# Nanobody contacts on a Pocillopora Myb/SANT-like protein

The target is a Myb/SANT-like DNA-binding domain-containing protein from the coral Pocillopora, and the sequence may be just one domain of it. The site spans neighbouring helices and an adjoining loop, mixing hydrophobic side chains with glutamates.

Target sequence: MASPAKKVRKANFSPAEISVLTEKFEENMDILQSKFTNSMTNAKKNKIWEEISEAVNAVGVTARSTQEVRDKWKNLQSHAKREFSSFKSEQKKTGGGPAPPNP

Starting nanobody: QLQLVETGGGLVKPGGSLRLSCVVSGFGVALYFFAWVRQAPGKELEWVSSIFIYDGTTYYEDSVKGRFTISTDNAKNTLYLQMSSLKPEDTAVYYCARVRYEDVRSGYGAVHWGQGTQVTVSS

A model of the two together, with the target as the first chain:
């Protein structure tokens, strides 16, 4: 059997990197959590994620791609929802959230 | 947005114990750094302890190490400060605050504050 080369895993995100990521997401929450999927909104989201990635990399030692930062955010959100019953954050206000697109 | 509500203060004799509570709600609670900061009458604000809820890492000011314990109950969205071996110099209003990572050992730049809870250590 061939011996596959393993990809080197990057170091876990540091507390400093997570702090920057969380705060930058919060600052841009209106755009980043928009339910609209048109090309202009998607372009804004992508630009914001690039800016967030630059900020994260400014405090980190391991260079992170924009996709890696976005994926980390998804993992952080899932972990936080599981740990803190925080599913009622800003998106659960009575009458205040965006209308659901479905069922 | 972020909301912080402290409770558990009171009058206690030297050597006694109190547990302060801080109920936290809002976006990203588990991903923030929180601190207990206190202000004695006529004194500057003094950082006491911090926690990064995500991984449980804790930080303590030297004068409270071994006497105070910061902790969380994630199911209740609550931070605690367990205070033991209380001294008159621990008398202060205690605030729960959200801080940035660079401020976890100083409390400078706190972003949100609660109203505070009074702790009085006296005979």
């Amino acid at each position: 059997m061939a011996s596959p080369a393993k990809k080197v895993r990057k170091a876990n995100f540091s507390p400093a990197e997570i702090s920057v990521l969380t705060e930058k997401f919060e600052e841009n929450m209106d755009i980043l959590q928009s339910k609209f999927t048109n090309s202009m909104t998607n372009a804004k989201k992508n630009k914001i994620w690039e800016e967030i990635s630059e900020a994260v990399n400014a405090v980190g030692v391991t260079a992170r791609s924009t996709q890696e930062v976005r994926d980390k955010w998804k993992n952080l959100q899932s972990h936080a929802k599981r740990e803190f019953s925080s599913f009622k954050s800003e998106q659960k206000k009575t009458g205040g959230g965006p209308a659901p697109p479905n069922p | 947005q972020l909301q912080l509500v402290e409770t558990g203060g009171g009058l206690v004799k030297p050597g006694g114990s109190l547990r302060l509570s801080c109920v936290v709600s809002g976006f990203g609670v588990a991903l923030y750094f929180f601190a207990w900061v206190r202000q004695a009458p006529g004194k500057e604000l003094e950082w006491v302890s911090s926690i990064f809820i995500y991984d449980g890492t804790t930080y303590y000011e030297d004068s409270v190490k071994g006497r105070f314990t910061i902790s969380t109950d994630n199911a209740k969205n609550t931070l605690y400060l367990q205070m033991s071996s209380l001294k008159p110099e621990d008398t202060a209003v205690y605030y729960c605050a959200r801080v940035r990572y660079e401020d976890v050992r100083s409390g400078y730049g706190a972003v949100h504050w609660g109203q505070g809870t009074q702790v009085t250590v006296s005979s």

All structures and binding effects here are computed, and experiments would be needed to confirm them. Numbering is sequential along each chain, with no antibody scheme. Each round makes swaps in the parent, the best nanobody so far, and is compared with it.

## CDR contacts along the target helices

Round 1 makes the CDR1 swap A30G, and predicted binding is unchanged. Binder Ala30 rests against target Ala80 and Phe84, while glycine only grazes Phe84. The methyl group seems to add little, and the parent stays.

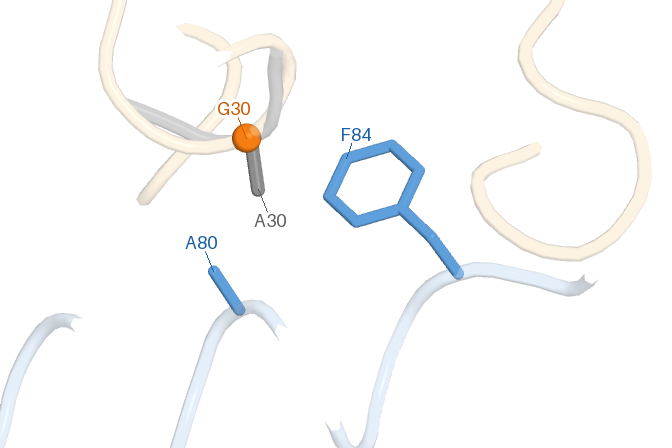
A30G beside target Ala80 and Phe84, with the old side chain gray, the new one orange and target residues blue. Here and below, any dashes link polar atoms that lie close in one sampled model; a bond that most other predictions lack is treated as absent in the text.

Round 2 combines Y32H, F33W, Y54R and A110G, and ranks worse. In the parent, Tyr32 hydrogen-bonds to target Glu26, Phe33 covers target Pro15 and Ser19, and Tyr54 lies against target Ile18, Leu76 and His79. Binder Ala110 has no steady partner. The variant cannot be placed reliably, and no single swap can be blamed.

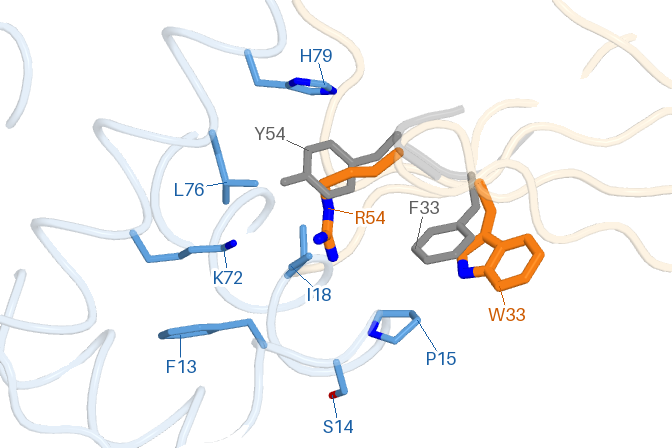
Y54R and F33W, overlaid on the parent's pose near target Pro15, Ile18, Leu76 and His79.

With I53L in CDR2, round 3 ranks about level, so the parent is kept. Leucine largely gives up isoleucine's contact with target Phe84, and binder Asn77 loses that partner too. Neither contact appears decisive here.

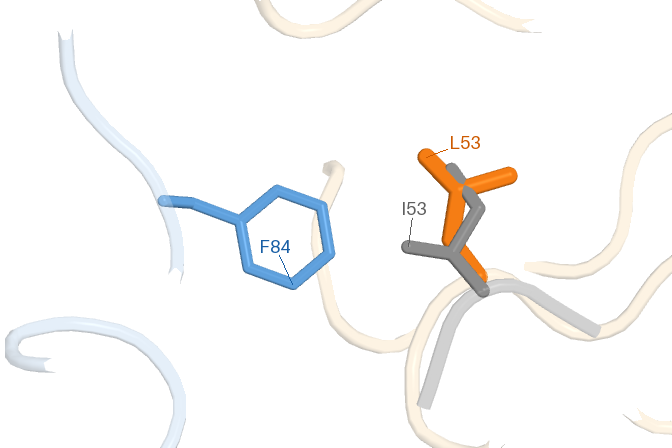
I53L beside target Phe84.

Round 4 tries F27I, F33S, I53T and Y101R, which together are expected to hurt. They remove aromatic rings from target Met29 and the Pro15, Ala16 and Ser19 patch, and put a polar group where isoleucine meets target Phe84. Lost hydrophobic cover is a plausible cause, though the new pose is uncertain.

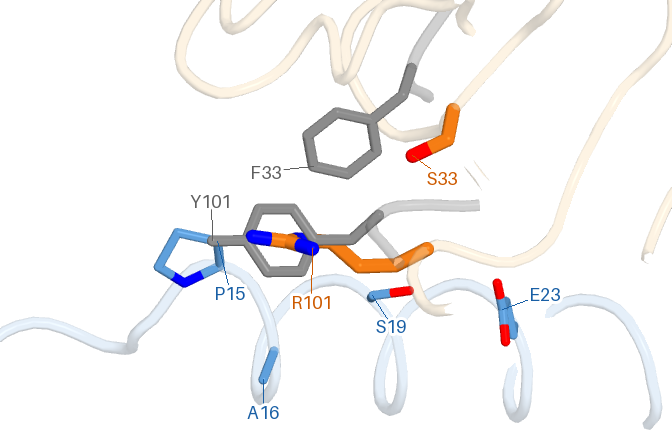
Y101R and F33S with target Pro15, Ala16, Ser19 and Glu23.

The CDR3 swap Y101F leaves predicted binding about the same in round 5 and is not adopted. The pose shifts, but phenylalanine meets target Pro15 and Ala16 as tyrosine does, suggesting that the hydroxyl is dispensable.

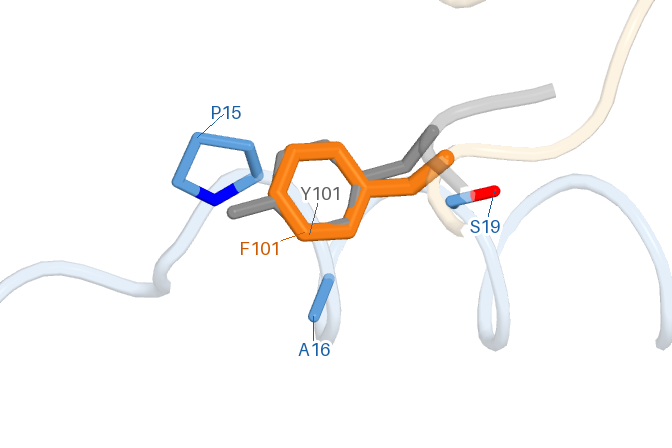
Y101F with target Pro15, Ala16 and Ser19.

## The surface around target Pro15

In round 6, G26A, F27M, F33M and R100S are predicted to impair binding. Flexible methionines replace the rings on target Met29, Pro15 and Ser19, and serine cannot reproduce binder Arg100's salt bridge to target Glu23. Binder Gly26 has no steady contact to lose. No dependable pose emerges, and the effects cannot be separated.

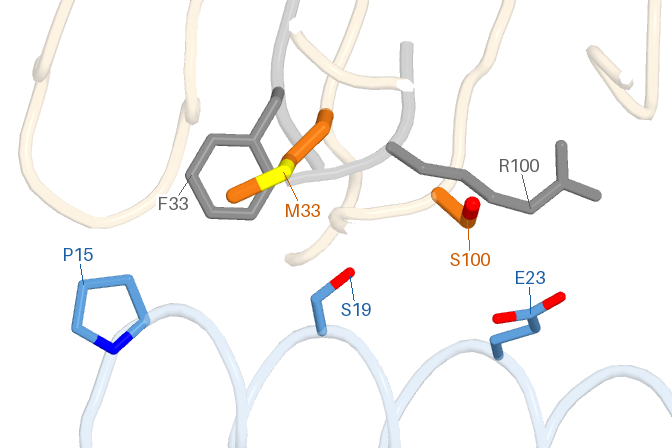
F33M and R100S with target Pro15, Ser19 and Glu23.

Round 7 brings F33E, F52P, Y54I and Y101M, and predicted binding is reduced. The parent's Phe33, Phe52 and Tyr101 surround target Pro15, while its Phe52 and Tyr54 share target Ile18. Removing all these rings probably dismantles the cluster, although the variant's placement is unresolved.

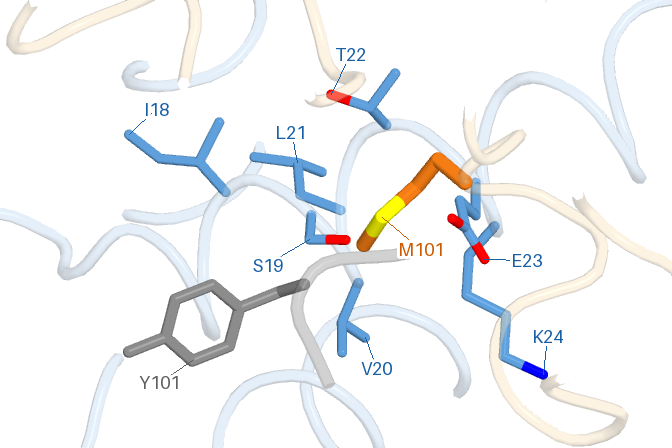
Y101M, overlaid on the parent's pose beside target Ile18 through Lys24.

F52L alone ranks worse in round 8. This CDR2 phenylalanine sits against target Pro15 and Ile18, and with leucine the model finds no convincing pose. Hydrophobicity seems insufficient without the ring's size or flat face.

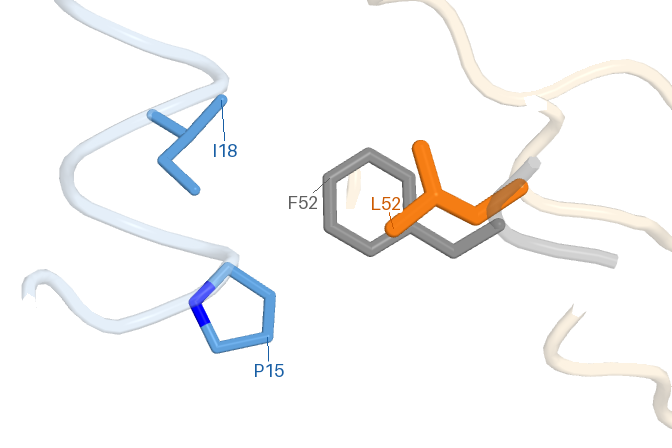
F52L with target Pro15 and Ile18.

Round 9, with A30I, L31H, F33S and Y101W, is expected to hurt. Polar side chains replace the leucine on target Trp73 and Leu76 and the phenylalanine on target Pro15 and Ser19, while binder positions 30 and 101 grow. Either polarity or crowding could matter, but the pose is too uncertain to tell.

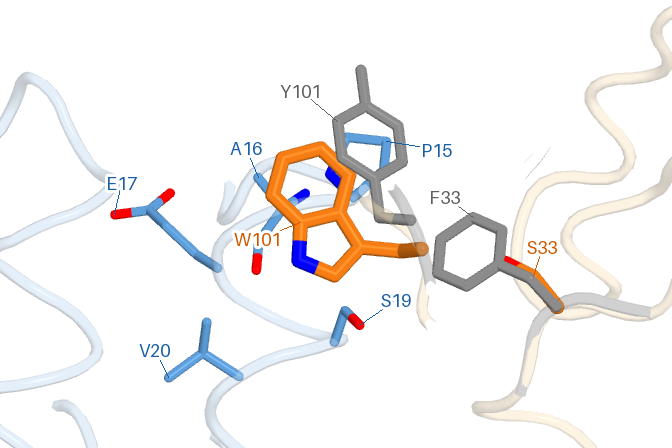
Y101W and F33S, overlaid on the parent's pose near target Pro15, Ala16 and Ser19.

Round 10 tests F33Q by itself, and predicted binding drops. Glutamine replaces the ring over target Pro15 and Ser19, leaving no reliable pose. Aromatic faces stack well on proline, which may explain the preference. The starting design remains the parent.

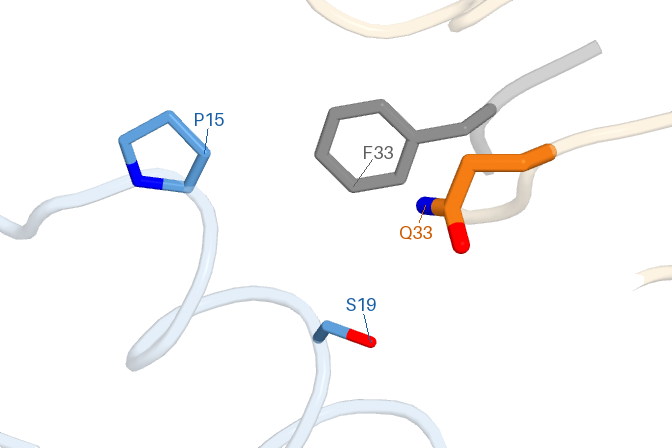
F33Q with target Pro15 and Ser19.

## CDR1 and the adjoining CDR2

Round 11 introduces G28F, which ranks far better and becomes the parent. Glycine has no steady target contact, whereas phenylalanine reaches target Phe25, Glu26, Met29 and Trp73. It probably fills a largely hydrophobic space between the helices.

The pose shifts as well. Binder Phe27 gains target Phe84, and binder Leu31 gains target Ala80. Binder Ala30 moves from target Ala80 and Phe84 to Glu83, and binder Ile53 loosens from Phe84.

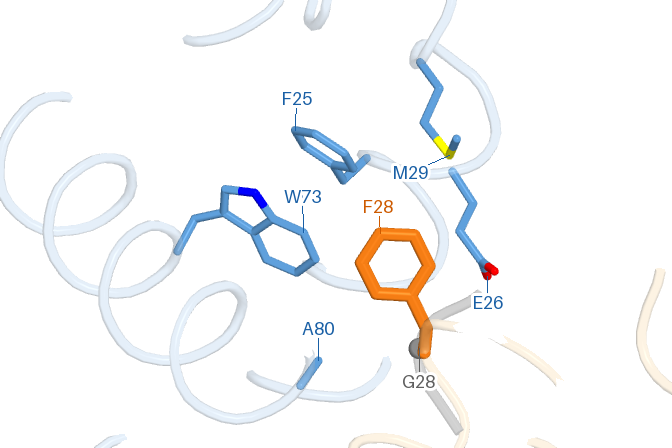
G28F with target Phe25, Glu26, Met29, Trp73 and Ala80.

Pairing A30G with Y54L in round 12 sharply reduces predicted binding. Glycine gives up target Glu83, and leucine only brushes target Ile18, Leu76 and His79, where tyrosine sits closely. In the shifted pose, binder Phe27 also leaves target Lys81 and Phe84. Since A30G alone is neutral in round 1, Y54L is the likelier cause, though the parent differs.

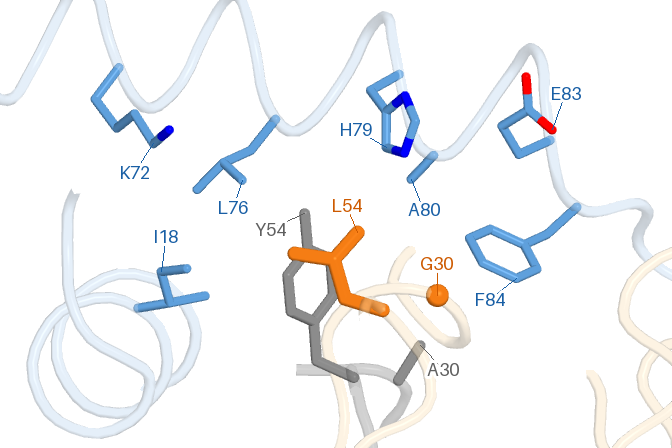
Y54L and A30G with target Ile18, Leu76, His79, Glu83 and Phe84.

Round 13 makes Y32H and F34Y, a CDR1 pair predicted to improve binding, and both are carried forward. Binder His32 keeps tyrosine's hydrogen bond to target Glu26 and its contact with Thr22, but leans on Glu23 instead of Glu26. Binder position 34 has no steady contact before or after.

As the pose adjusts, binder Phe28 adds target Thr22, binder Phe27 trades target Lys81 and Phe84 for Met29, and binder Ala30 returns to target Phe84. The loop may be seated better, but neither swap can be credited alone.

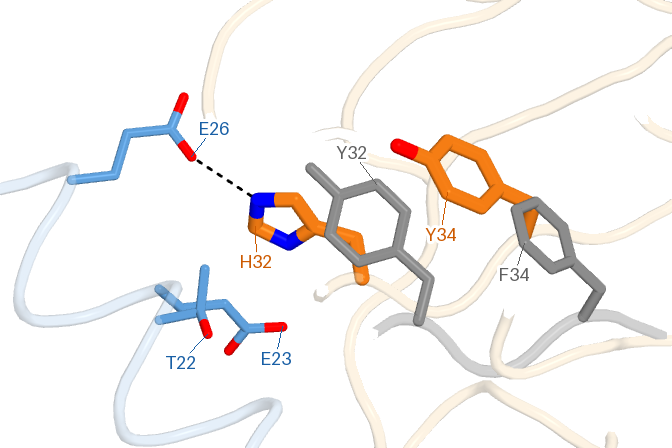
Y32H and F34Y with target Thr22, Glu23 and Glu26.

## The flanks at target Phe84 and Pro15

I53M makes no appreciable difference to predicted binding in round 14, and the parent stays. Despite a shift in pose, methionine only skims target Phe84, just as isoleucine does.

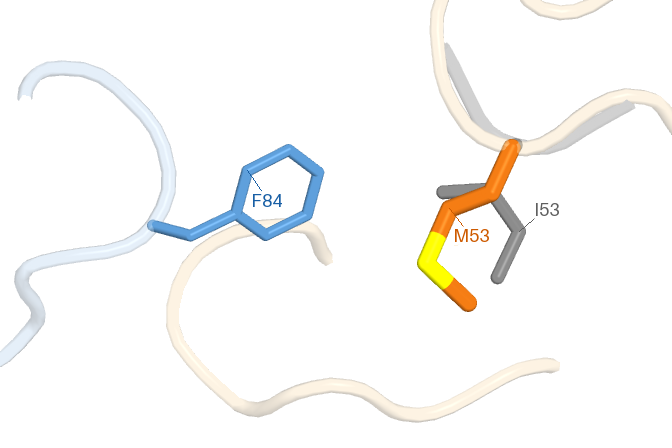
I53M beside target Phe84.

Round 15 combines A30R, F33Y, V104L and G107A, and ranks worse. Binder Arg30 leaves target Phe84 for a salt bridge with Glu83, binder Tyr33 retains target Pro15 and Ser19, and the two CDR3 positions remain without steady partners. Hydrogen bonds from the binder's Leu31 backbone to target Thr22 and from its Tyr54 to target His79 disappear, which may outweigh the new charge pair.

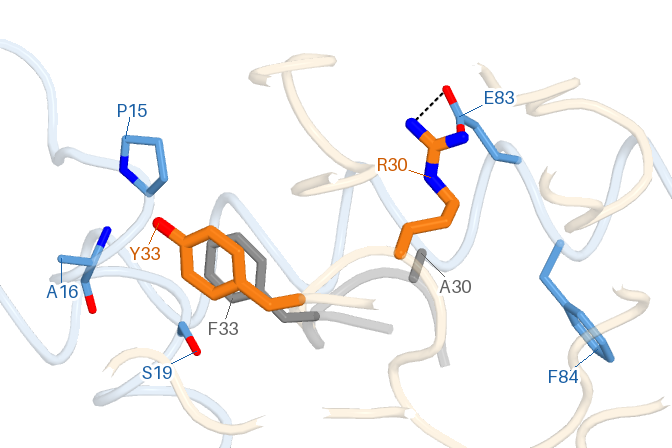
F33Y and A30R with target Pro15, Ser19, Glu83 and Phe84.

In round 16, F52T is expected to hurt badly. A small polar side chain replaces the ring spanning target Pro15, Ile18 and Ser19, and the binder can no longer be placed with confidence. Together with F52L, this points to a need for a broad aromatic surface.

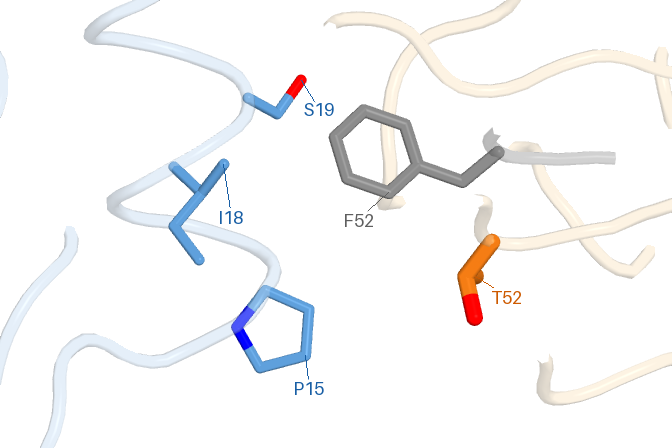
F52T with target Pro15, Ile18 and Ser19.

Round 17 applies A30G and Y54L to the current parent, and predicted binding is reduced. Binder Tyr54 contacts target Ile18, Leu76, His79 and Ala80, with a hydrogen bond to His79. Leucine trades all this for target Phe84, which binder Gly30 now hardly reaches. The exchange apparently costs more than it returns.

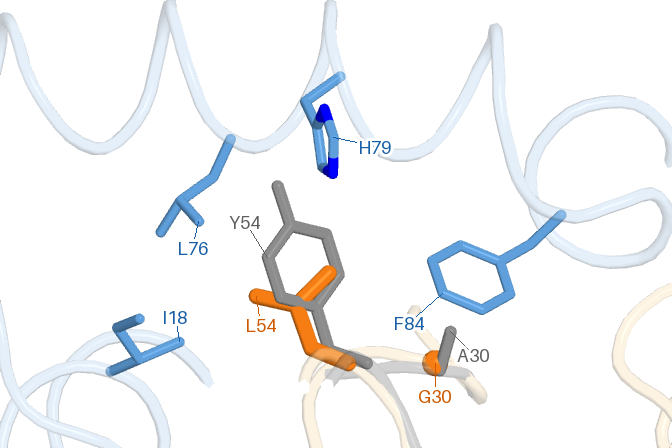
Y54L and A30G near target Ile18, Leu76, His79 and Phe84, with the parent overlaid on the new pose.

F28S, T57E, R98H and R100D, in round 18, are predicted to impair binding. Serine loses nearly all the contacts of binder Phe28. The CDR3 swaps remove Arg98's salt bridge to target Glu26 and Arg100's contact with target Glu23, an acidic patch unlikely to suit aspartate. The binder takes a different pose, in which its residue 57, previously just grazing target Pro15, forms a salt bridge with target Lys81.

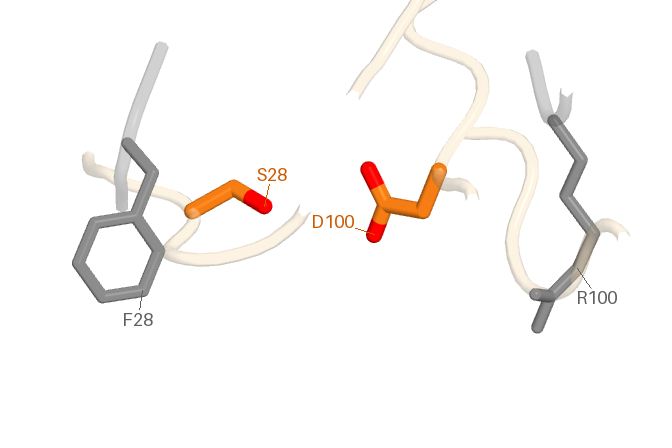
F28S and R100D, with the parent overlaid on the new pose.

Round 19 joins A30G, I53M, Y54L and G107A, and predicted binding improves, so all four are kept. Binder Gly30 eases off target Phe84, while binder Met53 closes onto it. Binder Leu54 gives up tyrosine's wider contacts and lies against target His79 and Phe84. Elsewhere, binder Phe27 gains the target loop at Lys88, Ser89 and Glu90.

On this same parent, I53M alone is neutral and A30G with Y54L ranks worse, so the swaps appear to depend on one another. Joint packing around target Phe84 is one explanation. G107A makes no steady contact, but an indirect role cannot be excluded.

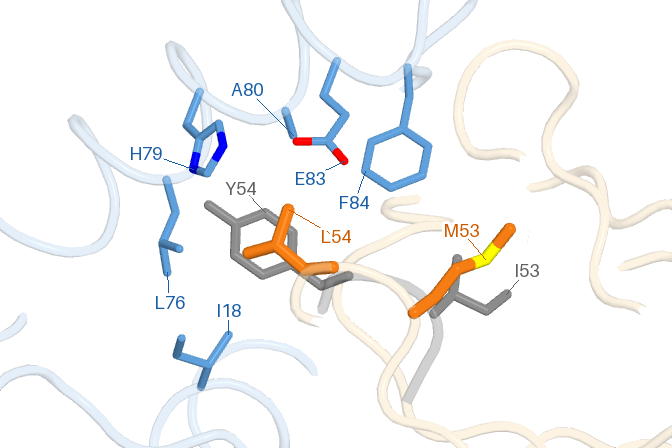
Y54L and I53M with target Ile18, Leu76, His79 and Phe84.

## The whole interface

The round 19 design is the best overall, carrying G28F, A30G, Y32H, F34Y, I53M, Y54L and G107A. It ranks far better than the start, and its interface is predicted with confidence.

Final nanobody: QLQLVETGGGLVKPGGSLRLSCVVSGFFVGLHFYAWVRQAPGKELEWVSSIFMLDGTTYYEDSVKGRFTISTDNAKNTLYLQMSSLKPEDTAVYYCARVRYEDVRSAYGAVHWGQGTQVTVSS

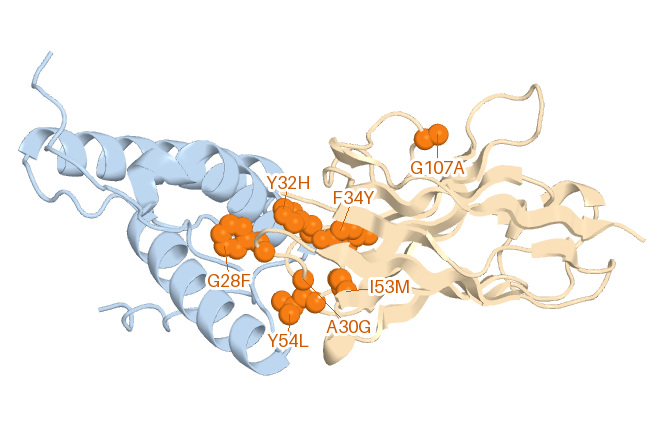
The final complex, with the target pale blue, the binder pale orange and side chains that differ from the start as orange spheres.

The predictions most clearly favor a large hydrophobic ring at binder position 28, set among target Phe25, Met29 and Trp73. In the final model, Phe28 also makes a backbone hydrogen bond with target Lys88. Beside it, binder Phe27 covers the target loop and binder Leu31 meets target Trp73 and Leu76. Around target Pro15, phenylalanine is favored at binder positions 33 and 52, while position 101 accepts tyrosine or phenylalanine.

Facing target Glu23 and Glu26, the favored designs keep binder Arg98 and Arg100 and a hydrogen-bonding ring at 32, although no single swap isolates these roles. At target Phe84, binder Met53 and Leu54 are favored as a set with Gly30 and Ala107, and otherwise Tyr54 is the safer choice. The predictions argue against non-aromatic side chains at binder positions 33 and 52, against very small ones at 28 and, more tentatively, against removing positive charge opposite the glutamates.